Engineer: The target is small ribosomal subunit protein uS17 from Syntrophotalea carbinolica: MSKIRGNRKTRVGVVISDKMDKTVVVKVDQMVKHPIYKKYIKRRVTFKAHDEENRCNVGDKVSVVETRPLSRDKRWRVREILEKNVIL

The starting nanobody, numbered sequentially along its chain, is: QVQLVESGGGLVQAGGSLRLSCAASGYTSSISQMGWYRQAPGKERELVAGISLTRGTLYYADSVKGRFTISRDNAKNTVYLQMNSLKPEDTAVYYCAARLYFDPDGAYWGQGTQVTVSS

In silico complex, binder last:
């Protein structure tokens, strides 16, 4: 992370669950350094993101931004829906 | 673990109506969205209509908007496609599809039901 001033972390991922009110589960590929190979690889992570208006559906590509913890497991907010993917 | 069975296809004259049904069985609590695709001879399969089972959000292809209505019966895990004002260009095999939670890139497909619209 090279720029920190006033900067909240952002990620791009895909919504994989919209079952909860005002909360979606987002799948994000994350670059991590492999301890053995010493190079960066993609690793999938999932986390909850706040969706105040219940705008997201499963399959949507979204941008999320880190926030103050809204609950034990919710530290992200949906910033923008980048692509609507209404079934395949 | 999810099976989809279409019904309601057949032969109908232009201007007529048909109602397609898609009954889901198996692990149906995992289904997030259902929809209808169609494929005419020599053409690629295209999305016709879709519905989110979570939000109720609806989608229609421009070519069917105003003529087709997708709906659901929550008690039976069944989705319907009411097709009105049918045209010869609506002739195709219609496929039901389901998208799951947690695997949005995967889909289950039915066997298809033939819809033929004669002039």
């Amino acid at each position: 992370m090279s720029k920190i001033r006033g900067n909240r972390k952002t990620r791009v991922g895909v919504v994989i669950s919209d079952k909860m009110d005002k909360t979606v589960v987002v799948k994000v590929d994350q670059m991590v350094k492999h301890p053995i190979y010493k190079k960066y690889i993609k690793r999938r992570v999932t986390f909850k993101a706040h969706d105040e208006e219940n705008r997201c559906n499963v399959g949507d590509k979204v941008s999320v931004v880190e926030t103050r913890p809204l609950s034990r497991d919710k530290r992200w907010r949906v910033r923008e829906i980048l692509e609507k993917n209404v079934i395949l | 673990q999810v099976q989809l069975v279409e019904s309601g296809g057949g032969l109908v004259q232009a201007g007529g109506s048909l109602r397609l049904s898609c009954a889901a069985s198996g692990y149906t609590s995992s289904i997030s969205q259902m929809g209808w695709y169609r494929q005419a001879p020599g053409k690629e399969r295209e999305l016709v209509a879709g519905i989110s089972l979570t939000r109720g959000t609806l989608y229609y292809a421009d070519s069917v908007k105003g003529r087709f209505t997708i709906s659901r019966d929550n008690a039976k895990n069944t989705v319907y496609l009411q097709m009105n004002s049918l045209k010869p260009e609506d002739t195709a095999v219609y496929y039901c599809a389901a998208r799951l939670y947690f695997d949005p890139d995967g889909a289950y497909w039915g066997q298809g039901t033939q819809v033929t619209v004669s002039s």

Analyst: All structures and binding outcomes here are computed, not measured.

Engineer: The first candidate changes M to L at position 34 and Y to R at 101, in CDR3. M34 grazes target I87, while Y101 lies against target S17, K19 and V58. What happens to binding?

Analyst: It probably deteriorates sharply, with no reliable pose predicted. Arginine may be repelled by target K19, though either substitution could be responsible.

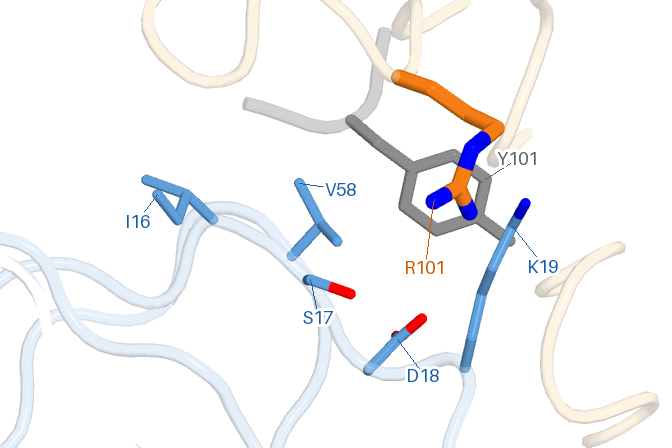
Y to R at 101 near target S17, K19 and V58, with old side chains gray, new ones orange and target residues blue. Each close-up shows one of several predicted models, with close polar atoms joined by dashes; only those that persist from model to model count as bonds in the text.

Engineer: Will S to P at 32, in CDR1, and D to G at 105 strengthen engagement? S32 touches target V58, and D105 skims target K27.

Analyst: No, predicted engagement is far weaker, without a credible pose. Proline may distort CDR1, and glycine removes a charge complementary to K27.

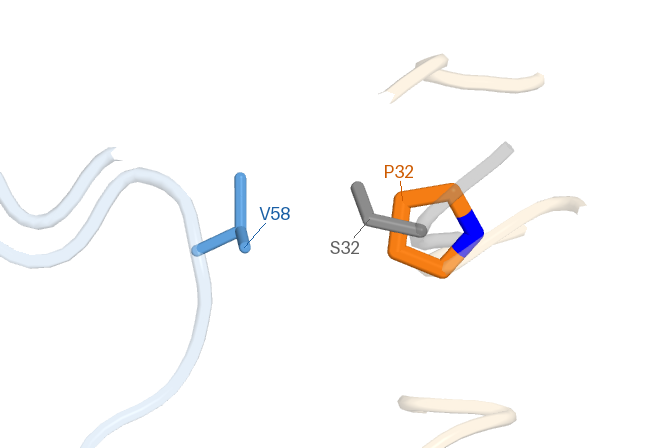
S to P at 32, beside target V58.

Engineer: Is S to A at 32 with T to R at 54 predicted to bind better? S32 meets target V58, and T54, in CDR2, hydrogen-bonds to target D18.

Analyst: Yes, predicted better, and it becomes the running best. A32 keeps the V58 contact, plausibly suiting that nonpolar neighbor, while R54 bonds to the target's K19 backbone. Binder R55 gains backbone bonds to target M20 and T23.

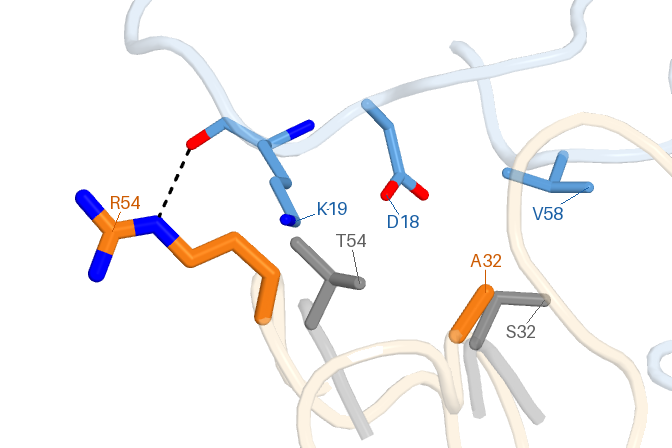
T to R at 54 and S to A at 32, with target D18, K19 and V58.

Engineer: What would you anticipate from S to N at 52, Y to H at 59, L to V at 100 and F to W at 102? On the target, S52 bonds to N57, Y59 touches V86, L100 brushes V58, and F102 covers I16 and S17.

Analyst: A large predicted decline. N52 adds target D18 and W102 reaches V25, but H59 loses contact. Binder R55 gives up its bonds to target M20, T23 and D51, which may outweigh the gains.

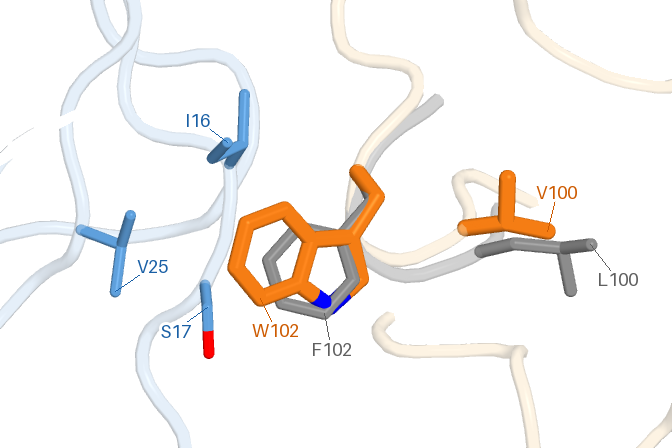
F to W at 102 and L to V at 100, with target I16, S17 and V25.

Engineer: What happens with Q to N at 33 and R to I at 99? Both original residues bond to the target's V58 backbone, and R99 also bonds to N85.

Analyst: Binding probably deteriorates. N33 bonds to the target's V58 and V86 backbones. I99 touches V58 and L88, but its side chain cannot replace arginine's hydrogen bonds, a possible cost.

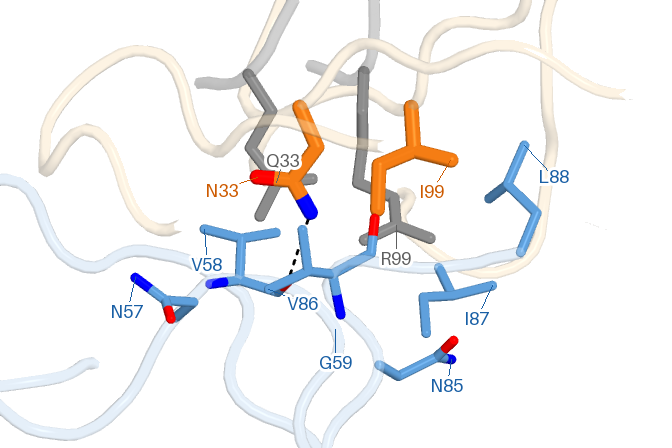
R to I at 99 and Q to N at 33, near target V58 and N85 to L88.

Engineer: Will F to G at 102 and A to P at 107 strengthen engagement? F102 rests on target I16 and S17, pairing backbones with I16; A107 has no stable contact.

Analyst: No, it is predicted to be far weaker, with no dependable pose. Changing flexibility at both positions may disturb CDR3.

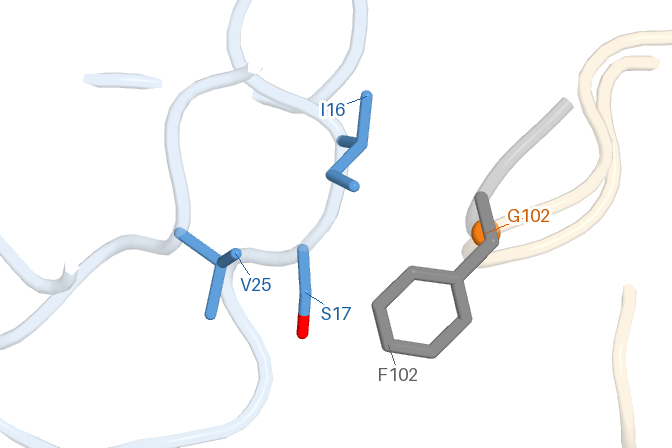
F to G at 102, with target I16, S17 and V25.

Engineer: Is L to K at 100 with A to P at 107 a better binder? L100 only brushes target V58, and A107 lacks a lasting contact.

Analyst: No, predicted much worse. K100 stays peripheral and P107 reaches target L88, but binder R99 loses its V58 backbone bond. Both proline candidates at 107 fare badly, hinting at loop strain.

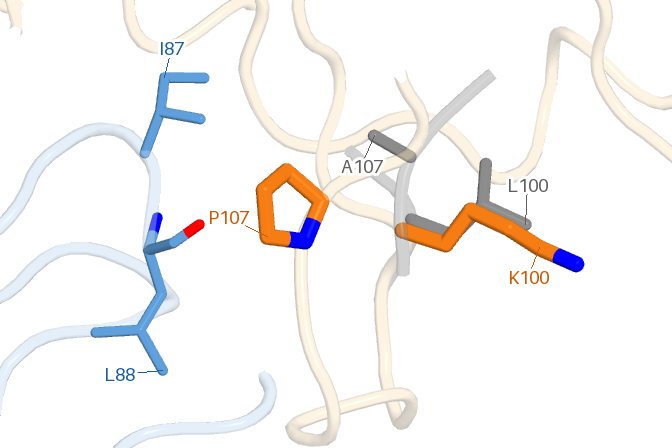
A to P at 107 and L to K at 100, with target I87 and L88.

Engineer: What about Q to N at 33 with F to G at 102? Q33 contacts target V58 and I87; F102 contacts I16 and S17.

Analyst: I expect a decline. N33 and G102 retain their bonds to the target's backbone, but contact with I87 and S17 goes, perhaps leaving too little packing.

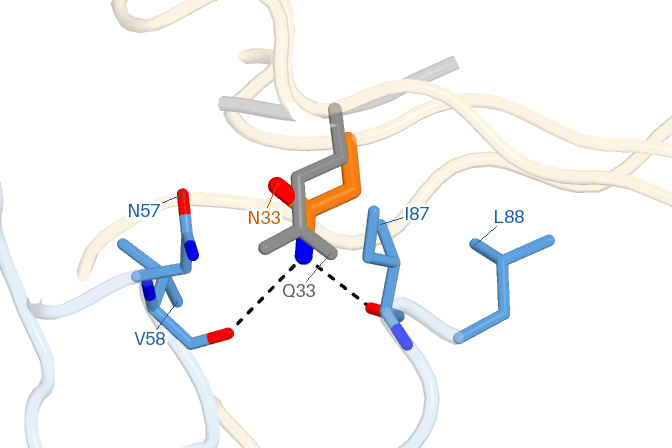
Q to N at 33, near target N57, V58, I87 and L88.

Engineer: What happens with S to H at 29, L to I at 58, R to Y at 99 and F to Y at 102? On the target, S29 grazes K19, L58 holds nothing, R99 contacts V58, N85 and L88, and F102 covers I16 and S17.

Analyst: Binding probably deteriorates greatly, and no trustworthy pose emerges. A rigid ring may fit poorly at 99, but that substitution is not isolated.

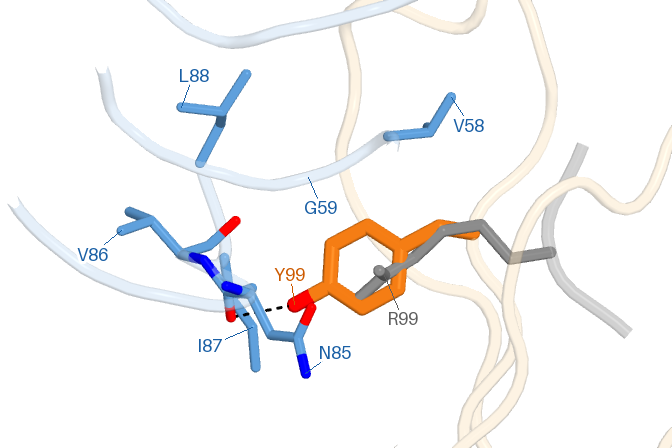
R to Y at 99, near target V58, G59 and N85 to L88.

Engineer: Will I to L at 51, R to N at 55, A to G at 98 and R to D at 99 strengthen engagement? I51 and A98 make little or no contact. R55 bonds to the target's backbone and forms a salt bridge with D51, while R99 bonds to V58 and N85.

Analyst: No, the prediction is far weaker, with placement uncertain. Asparagine lacks the reach and charge of binder R55, a likely contributor.

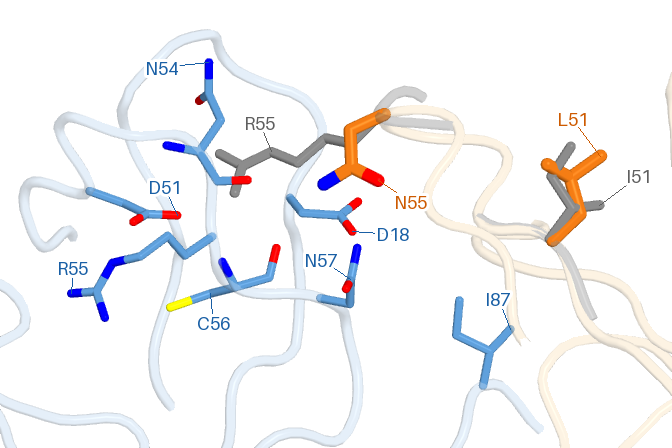
R to N at 55 and I to L at 51, overlaid on the earlier pose near target D18, D51 and N54.

Engineer: Is Q to N at 33, M to V at 34, R to I at 99 and F to G at 102 a better binder? On the target, Q33 and R99 bond to V58, M34 grazes I87, and F102 covers I16 and S17.

Analyst: Yes, predicted better, making it the running best. N33 bonds to target V58 and N85, I99 nestles against N85, V86 and I87, and G102 still pairs with I16. Framework Y37 gains a bond to the V86 backbone. V34 hardly contacts anything, and the other substitutions lost in earlier pairings, so the combination may seat the target's tail better.

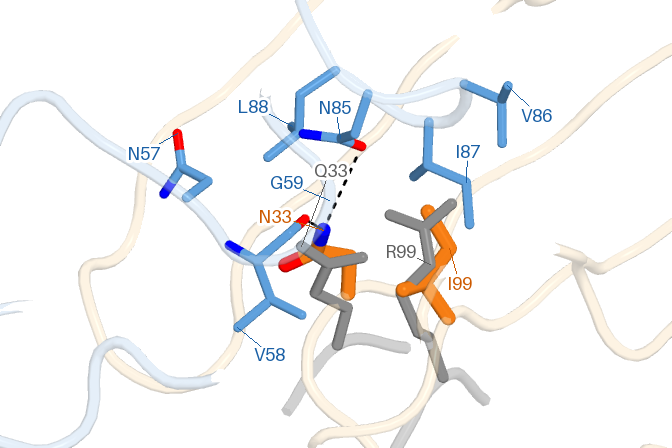
R to I at 99 and Q to N at 33, with target V58 and N85 to L88.

Engineer: What would you anticipate from S to A at 52 and R to A at 54? S52 bonds to target N57, and R54 contacts target D18 and K19.

Analyst: Essentially no predicted change, so the running best stays. The alanines touch target N57 and D18 respectively, suggesting that the lost hydrogen bonds are dispensable.

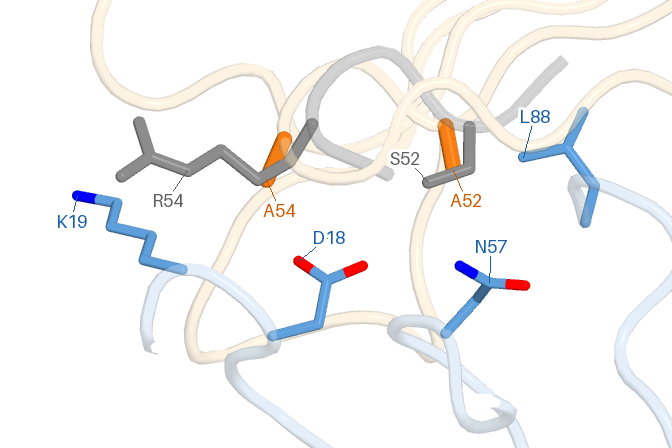
R to A at 54 and S to A at 52, with target D18, K19 and N57.

Engineer: What happens with R to S at 54 and D to Y at 103? R54 lies along target D18 and K19; D103 has no consistent contact.

Analyst: Binding probably improves, and both substitutions enter the running best. S54 hydrogen-bonds to target D18, and binder P104 gains target V14. Y103 makes no firm contact, so any contribution may come through loop shape.

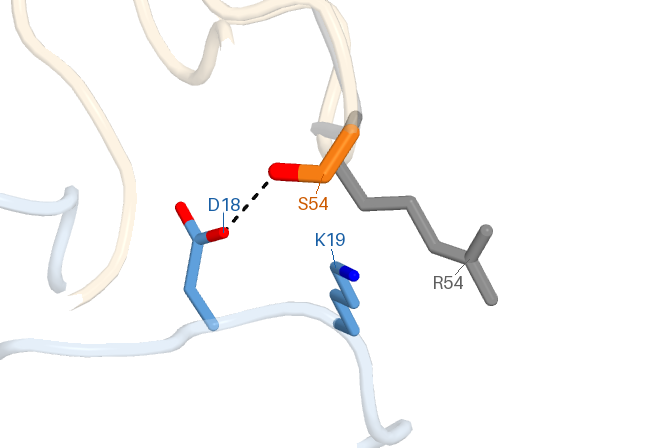
R to S at 54, beside target D18 and K19.

Engineer: Will N to S at 33 and Y to W at 101 strengthen engagement? N33 contacts target V58, N85, I87 and L88; Y101 contacts S17, K19 and V58.

Analyst: No, predicted engagement falls steeply, leaving no convincing pose. Serine may be too short to bridge V58 and N85, or tryptophan too bulky.

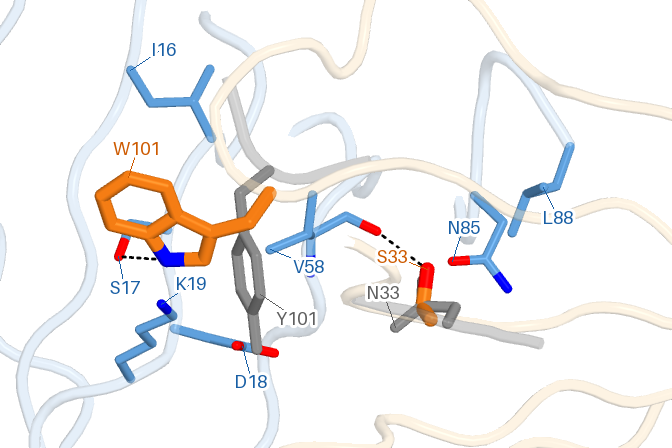
Y to W at 101 and N to S at 33, with target S17, K19, V58 and N85.

Engineer: Is A to E at 32 with G to R at 102 a better binder? A32 touches target V58, and G102 pairs backbones with I16.

Analyst: No, predicted far worse, with no settled pose. Long charged side chains may be unwelcome beside these nonpolar residues.

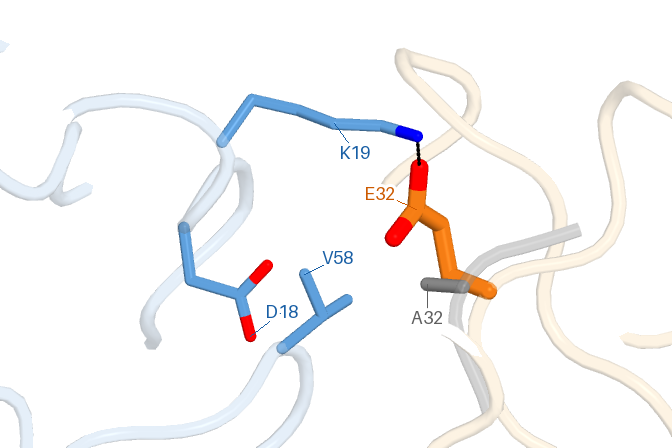
A to E at 32, near target D18, K19 and V58.

Engineer: What about N to Q at 33, R to Y at 55, L to D at 58 and A to E at 97? On the target, N33 bridges V58 and N85, R55 grips D51 and nearby backbone, and L58 and A97 skim L88 and I87.

Analyst: I expect a large decline, and the complex is not reliably placed. Tyrosine cannot form the salt bridge, and acids probably suit the target's hydrophobic tail poorly.

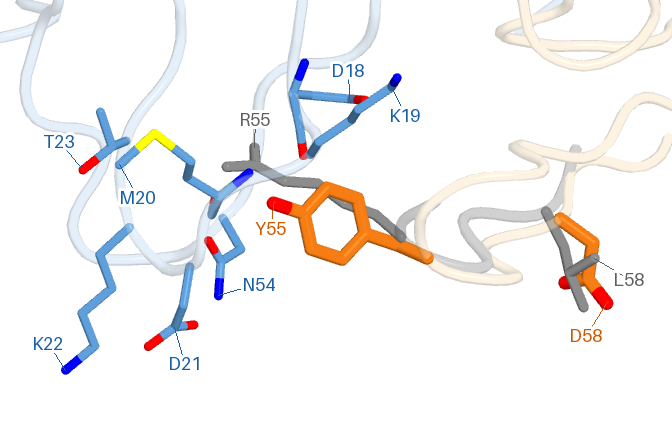
R to Y at 55 and L to D at 58, overlaid on the earlier pose near target D18, M20 and T23.

Engineer: What happens with G to A at 35, T to V at 57, L to V at 100 and Y to N at 101? G35 and L100 graze target I87 and V58. Binder T57 bonds to target N57, and Y101 spans target S17, K19 and V58.

Analyst: Binding probably deteriorates sharply. A35 gains target I87, but V57 loses contact and N101 keeps only K19. The missing hydroxyl at 57 and ring at 101 may both matter.

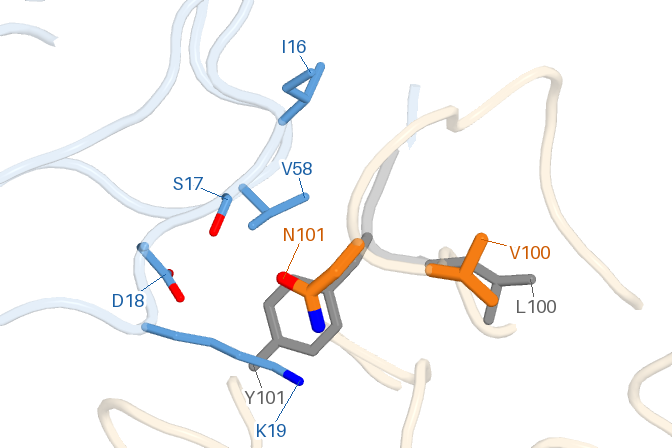
Y to N at 101 and L to V at 100, with target S17, K19 and V58.

Engineer: Will G to N at 35 and I to F at 99 strengthen engagement? G35 skims target I87, and I99 sits against N85, V86 and I87.

Analyst: No, it is predicted to be far weaker. The binder repositions: N35 bonds to target N85, F99 meets V58, G59 and N85, and N33 loses N85, I87 and L88. Added bulk may displace the tail.

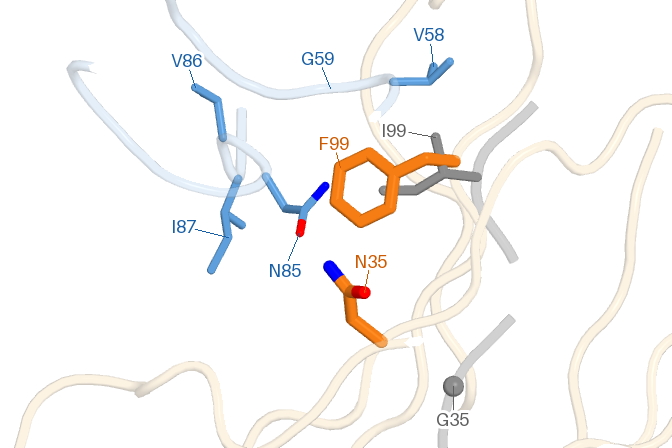
I to F at 99 and G to N at 35, near target V58, G59 and N85 to I87.

Engineer: Which design is best overall?

Analyst: The one carrying A32, N33, V34, S54, I99, G102 and Y103, with a confidently modelled interface and far better predicted binding than the start: QVQLVESGGGLVQAGGSLRLSCAASGYTSSIANVGWYRQAPGKERELVAGISLSRGTLYYADSVKGRFTISRDNAKNTVYLQMNSLKPEDTAVYYCAAILYGYPDGAYWGQGTQVTVSS

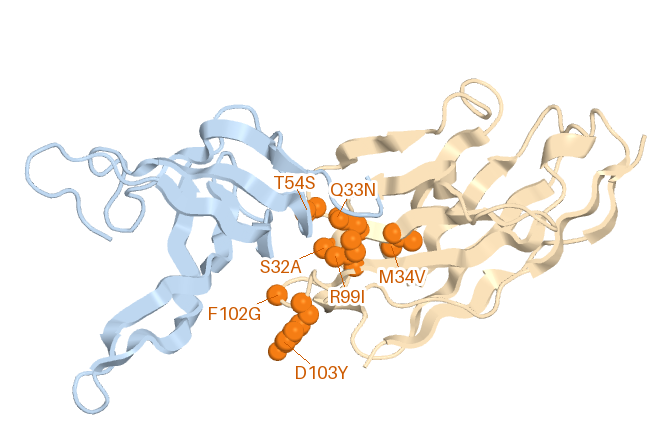
The final complex, target pale blue and binder pale orange, with side chains that differ from the start as orange spheres.

Engineer: What does this target want from a binder?

Analyst: The predictions favor arginine at binder 55, reaching target D51 and the backbone at D18, M20, T23 and C56. They favor a small residue at 32 and tyrosine at 101 against target V58, and backbone pairing between binder 102 and target I16. The target's tail, N85 to L88, is held by binder N33, Y37, L47, Y59 and I99, with N33 and I99 favored only alongside V34 and G102. At the edges, binder S54, T57 and D105 complement target D18, N57 and K27, though 54 tolerates variety.

They disfavor replacing binder R55 or Y101, rings at 99, proline at 32 or 107, enlarging G35, and new charges beside the target's nonpolar patches. These substitutions all came in groups, so each individual preference is an inference.